The target was the regulatory protein RecX from Chloroflexota.

Target sequence: MCEHGRPICRLRSNPARGHRYATAVAINNDSSPQKARDRALRLLTHRPRSESELRSRLNRDFTPETVDQVLNTLRDQSLVNDAEFARLWTESRDRQRPRSATAIRRELLSHGIAPTLADDAVGAIDDEDSAYRAGAKFARRLANADHDSFRRRLWAHLQRRGYGSALTRSTVSKLWDEKQGDLDSSDSADID

Starting minibinder sequence: SSPKQERILKEAKKVIREMKDPNRARALVIILLELAANKEEIEAFKKELRKVLEEKKEELEREGKKQKVKEVESVMKVMERVQ

All structures and binding outcomes described here were predicted by computation, not measured.

The R26→M mutant was predicted to bind the target far less avidly than the starting design. In helix 2 of the binder, R26 had rested against target L79 and formed a salt bridge with target E84. Methionine offered a long, flexible side chain but no charge, and the candidate could not be placed reliably on the target. This suggested that nonpolar contact alone was insufficient here.

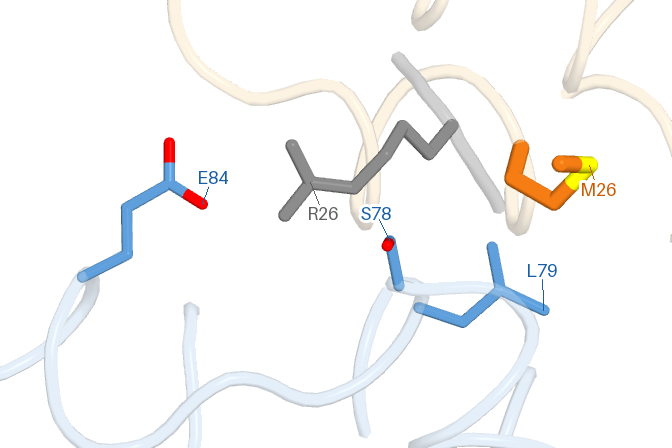
R26→M near target S78, L79 and E84, with the old side chain in gray, the new one in orange and target residues in blue. In every panel, a dashed line is a polar contact in that particular model; the text goes by what most predictions agree on, which may be fewer bonds.

With R81→S introduced, the predicted affinity of the binder for the target held steady. R81, in binder helix 4, had hydrogen-bonded to target S78 and the backbone of target D76, whereas the short serine made no lasting contact. Those bonds apparently contributed little, as is common when water can take their place. The starting design remained the running best.

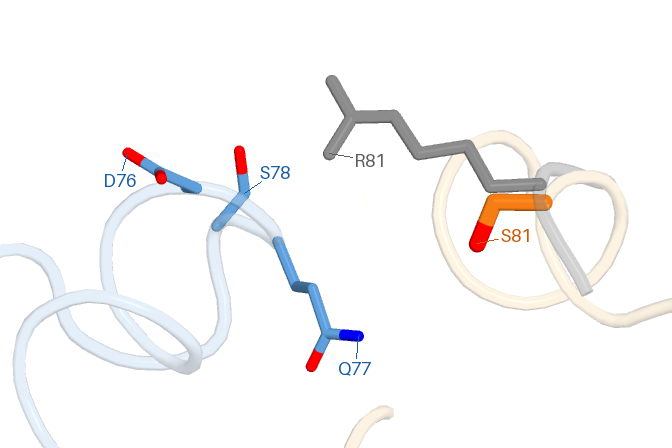
R81→S beside target D76, Q77 and S78.

Variant R26→N behaved in the model as a severely compromised binder. Asparagine could offer hydrogen bonds, but it lacked the length and charge with which arginine had engaged target L79 and E84. No dependable binding arrangement emerged, so polarity alone seemed no substitute.

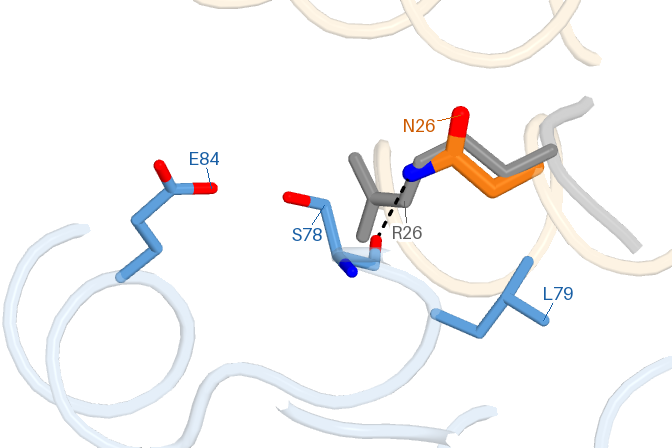
R26→N with target S78, L79 and E84.

Checked in silico, Q67→R looked like a major downgrade. Q67, in binder helix 4, had lain against target R87, and with arginine there the binding mode became uncertain. Repulsion between neighboring positive charges was a plausible cause, although the longer side chain might also have fitted poorly.

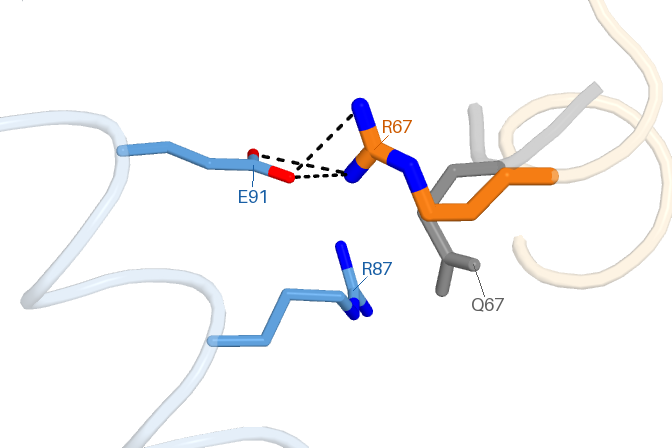
Q67→R near target R87 and E91.

The R26→Y mutant was expected to bind much less avidly than the running best. Tyrosine could in principle cover a leucine such as target L79, but its rigid, neutral ring could not reproduce the salt bridge to target E84. The complex was left poorly defined, implying that aromatic bulk did not compensate for the loss of arginine.

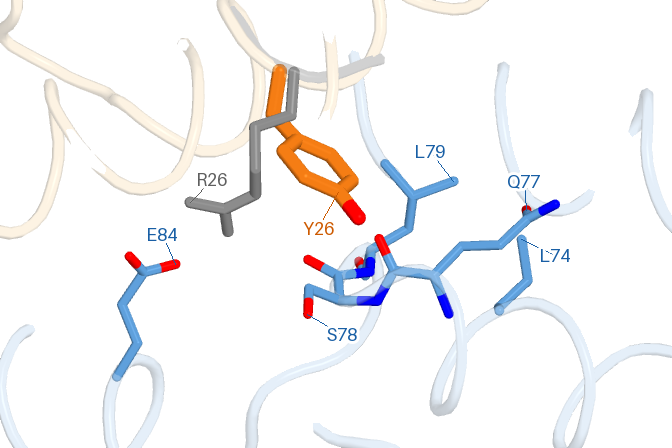
R26→Y laid onto the earlier design's pose, with target L74, Q77, S78, L79 and E84.

With E34→W introduced, the computed affinity fell sharply. E34, in binder helix 2, had formed a salt bridge with target R37 while lying near the like charge of target D38. Tryptophan removed both the attraction and the repulsion, and the candidate found no convincing position on the target. The lost salt bridge, the added bulk or both may have been responsible.

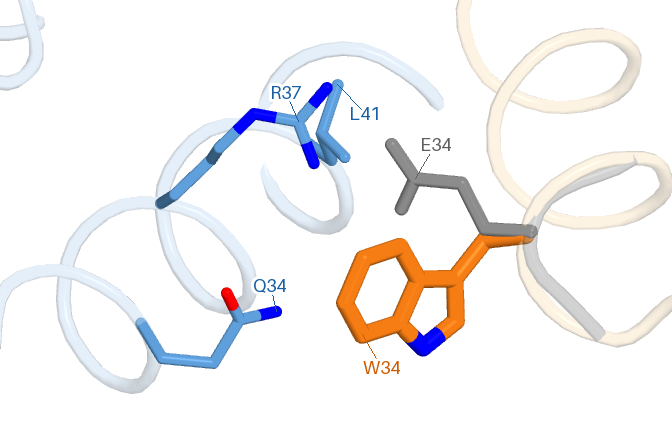
E34→W superimposed on the earlier design's pose, with target Q34, R37 and L41.

Variant D21→S behaved as an improved binder in the prediction. D21, in the binder loop just before helix 2, had leaned on target P48, which the smaller serine only grazed. The reduced contact did not itself explain the gain, though serine may have avoided the cost of holding a charge against a nonpolar proline. This candidate became the running best.

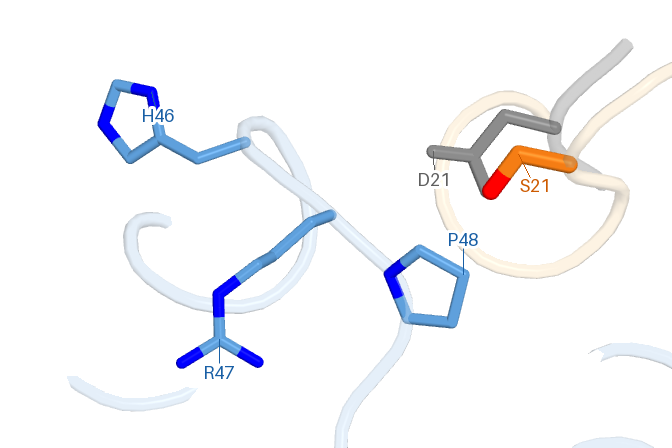
D21→S alongside target H46, R47 and P48.

In silico, R26→E looked like a steep downgrade. In the running best, binder R26 hydrogen-bonded to the backbone of target S78 and paired with target E84. Glutamate could not donate that hydrogen bond and would be expected to repel E84, and no trustworthy complex resulted. Together with methionine, asparagine and tyrosine, it pointed to a need for a long, positively charged side chain.

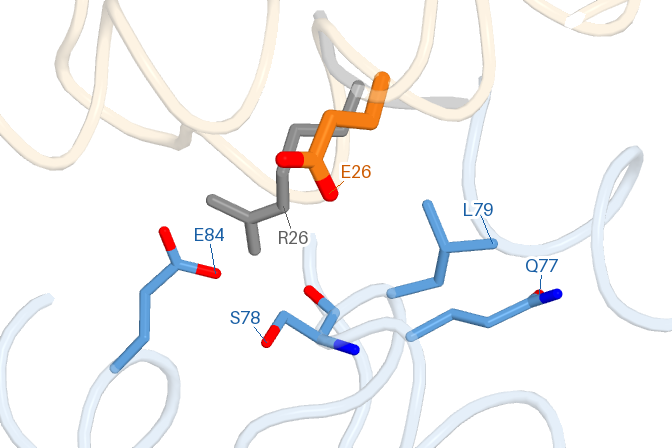
R26→E with target Q77, S78, L79 and E84.

The R24→Y mutant was predicted to bind less avidly than the running best. R24, in binder helix 2, had stretched along target T45, H46 and R47 and hydrogen-bonded to the T45 backbone. Tyrosine instead bonded to the backbone of target L44 and R47, lay against R47 and P48, and made a backbone hydrogen bond with target E84.

The binder also shifted. Its S21 met target E84 and L88, and its N23 left target P48 to bond with the backbone of target S78. Meanwhile, binder R26 lost its salt bridge to target E84, and binder I30 parted from target L79. The new contacts apparently did not repay these losses.

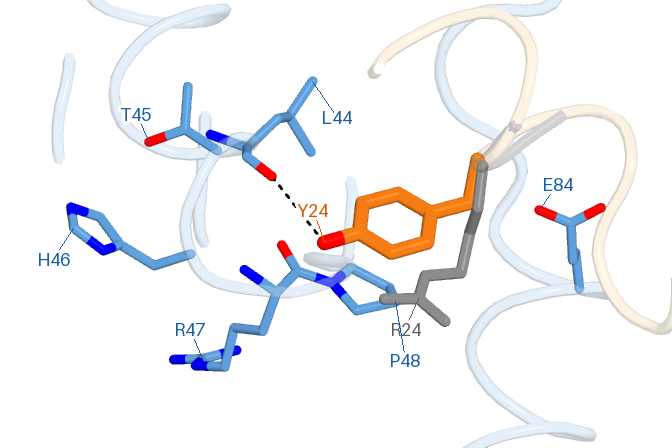
R24→Y with the old binder laid onto the new pose, showing target L44, T45, H46, R47, P48 and E84.

With R81→K introduced, the modelled affinity was essentially unchanged. In the running best, binder R81 only brushed target D76, Q77 and S78. Lysine kept the charge but held no persistent contact, and binder N23 lost its contact with target P48. Like the serine substitution, this suggested that position 81 mattered little, and the mutation was not retained.

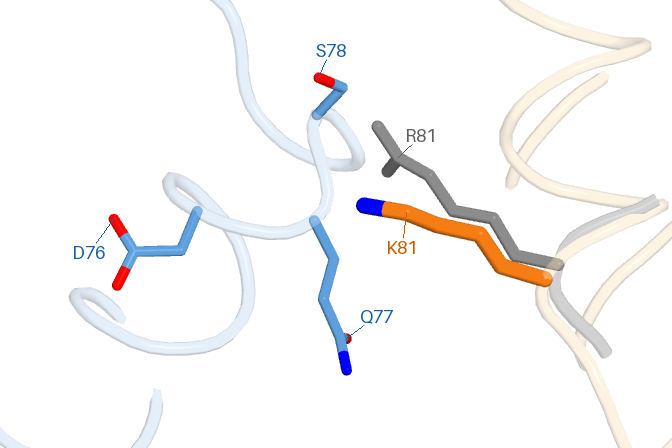
R81→K beside target D76, Q77 and S78.

Variant I30→V behaved computationally as an improved binder. At this position in binder helix 2, both isoleucine and valine nestled against target L79, so the contacts did not account for the difference. Valine, also β-branched but one carbon smaller, may have let the helix sit more comfortably. The mutation joined D21→S in the running best.

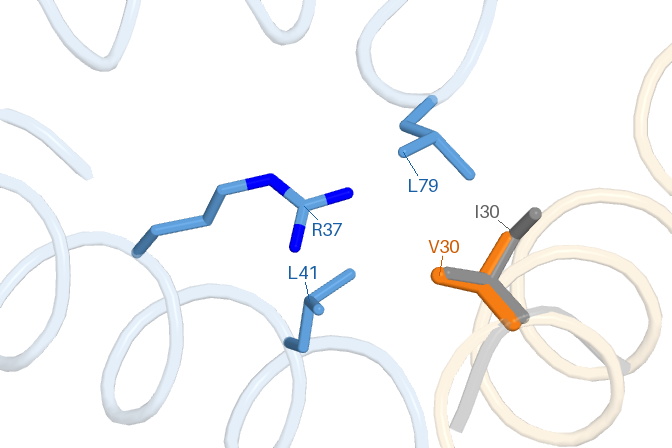
I30→V near target R37, L41 and L79.

Checked in silico, V30→W looked like a large downgrade. Tryptophan preserved valine's contact with target L79 and also reached target R37 and Q77, while binder R81 gained a hydrogen bond to the backbone of target D76. Despite these additions, the indole ring was probably too large for a site that suited valine.

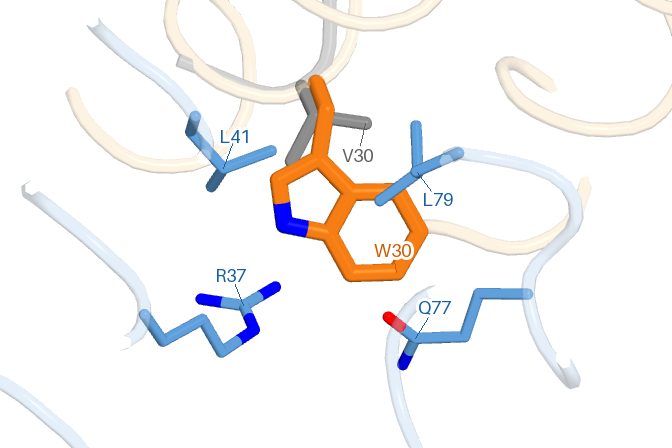
V30→W with target R37, L41, Q77 and L79.

The V30→L mutant was expected to bind far less avidly than the running best. Leucine touched target L79 just as valine had, leaving no obvious explanation in the contacts. Because it is larger than valine and branches farther from the backbone, both size and shape may have counted. Valine stayed in place.

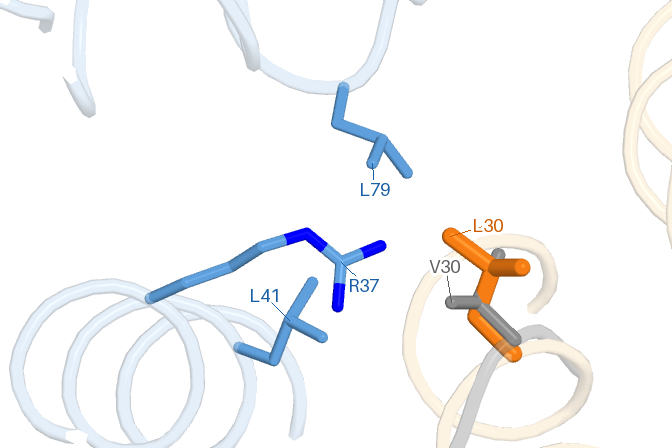
V30→L near target R37, L41 and L79.

With N23→Q introduced, the predicted affinity rose. N23, near the start of binder helix 2, had sat against target P48. Glutamine instead contacted target L44 and hydrogen-bonded to the backbone of target R49 and L79, while binder R26 gained packing against target S78. The extra methylene probably brought the amide within reach of both target loops, where backbone groups are often free to take a partner. The mutation was carried forward.

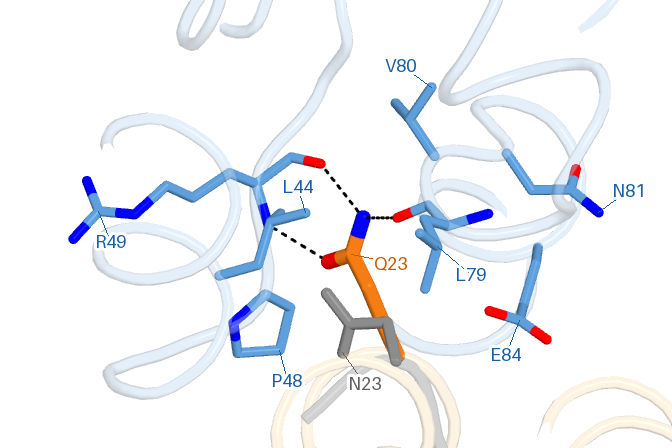
N23→Q among target L44, P48, R49, L79, V80, N81 and E84.

Variant I31→Y behaved in the model as a binder equivalent to the running best. I31, in binder helix 2, had contacted target L41, and tyrosine extended that contact to target R42 and T45. Binder R24 and V30 gained packing against target P48 and L41, respectively, but binder R26 lost its packing against target S78. The broader footprint brought no evident net benefit, and isoleucine was kept.

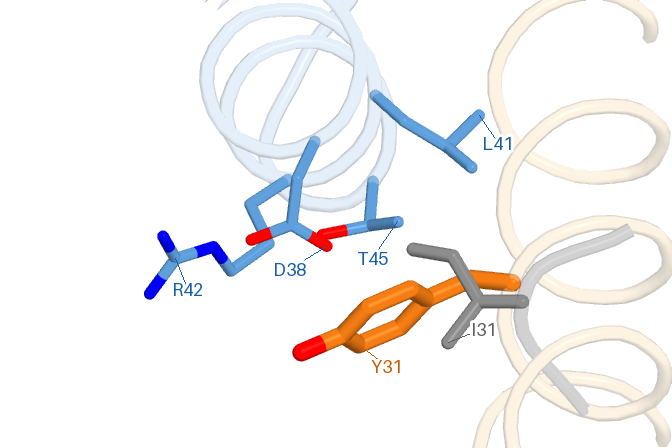
I31→Y alongside target D38, L41, R42 and T45.

In silico, E71→D looked like a wash. E71, in binder helix 4, had formed a salt bridge with target R87. The shorter aspartate maintained it, although it lay close to the negative charge of target E84. Either acidic side chain seemed adequate, and the running best was unchanged.

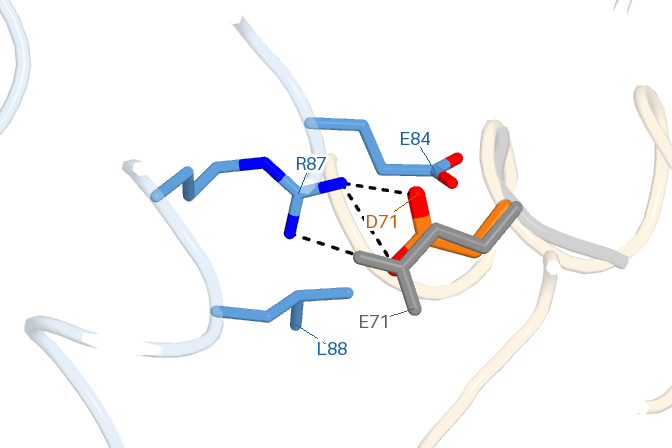
E71→D with target E84, R87 and L88.

The best design overall carried D21→S/N23→Q/I30→V. It was predicted to bind far better than the starting design, and its interface was modelled with confidence.

Final sequence: SSPKQERILKEAKKVIREMKSPQRARALVVILLELAANKEEIEAFKKELRKVLEEKKEELEREGKKQKVKEVESVMKVMERVQ

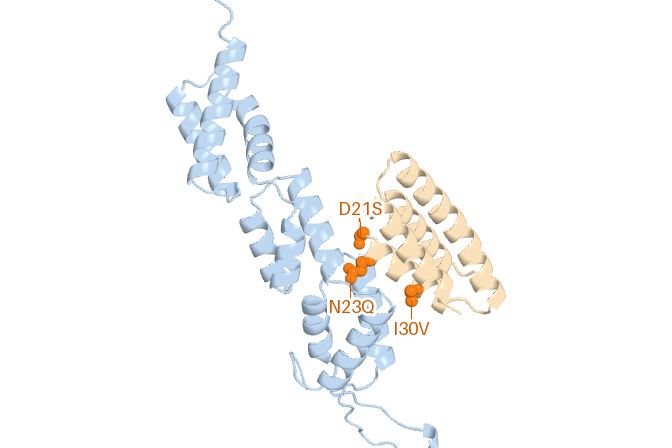
The final complex, with the target in pale blue, the binder in pale orange and the side chains that differ from the start as orange spheres.

Against RecX, the predictions favored an interface carried mainly by binder helix 2. Its polar anchors were arginine at 26, for target E84 and the S78 backbone, and glutamine at 23, for the backbone of target R49 and L79. Arginine was also preferred at 24, along target T45 to R47, and glutamate at 34, opposite target R37. Small, β-branched valine suited position 30 against target L79, while position 31 accepted isoleucine or tyrosine against target L41. Binder P22, A27 and L28 supplied further packing but were not varied.

Outside that helix, the predictions favored serine over aspartate at 21, with neutral glutamine at 67 and an acidic residue at 71 facing target R87. Position 81 was tolerant. The changes to avoid were replacing binder R26, enlarging V30, placing a positive charge at 67, and putting a bulky aromatic ring at 24 or 34. Matching the target's charge and shape appeared to matter more than touching more of its surface.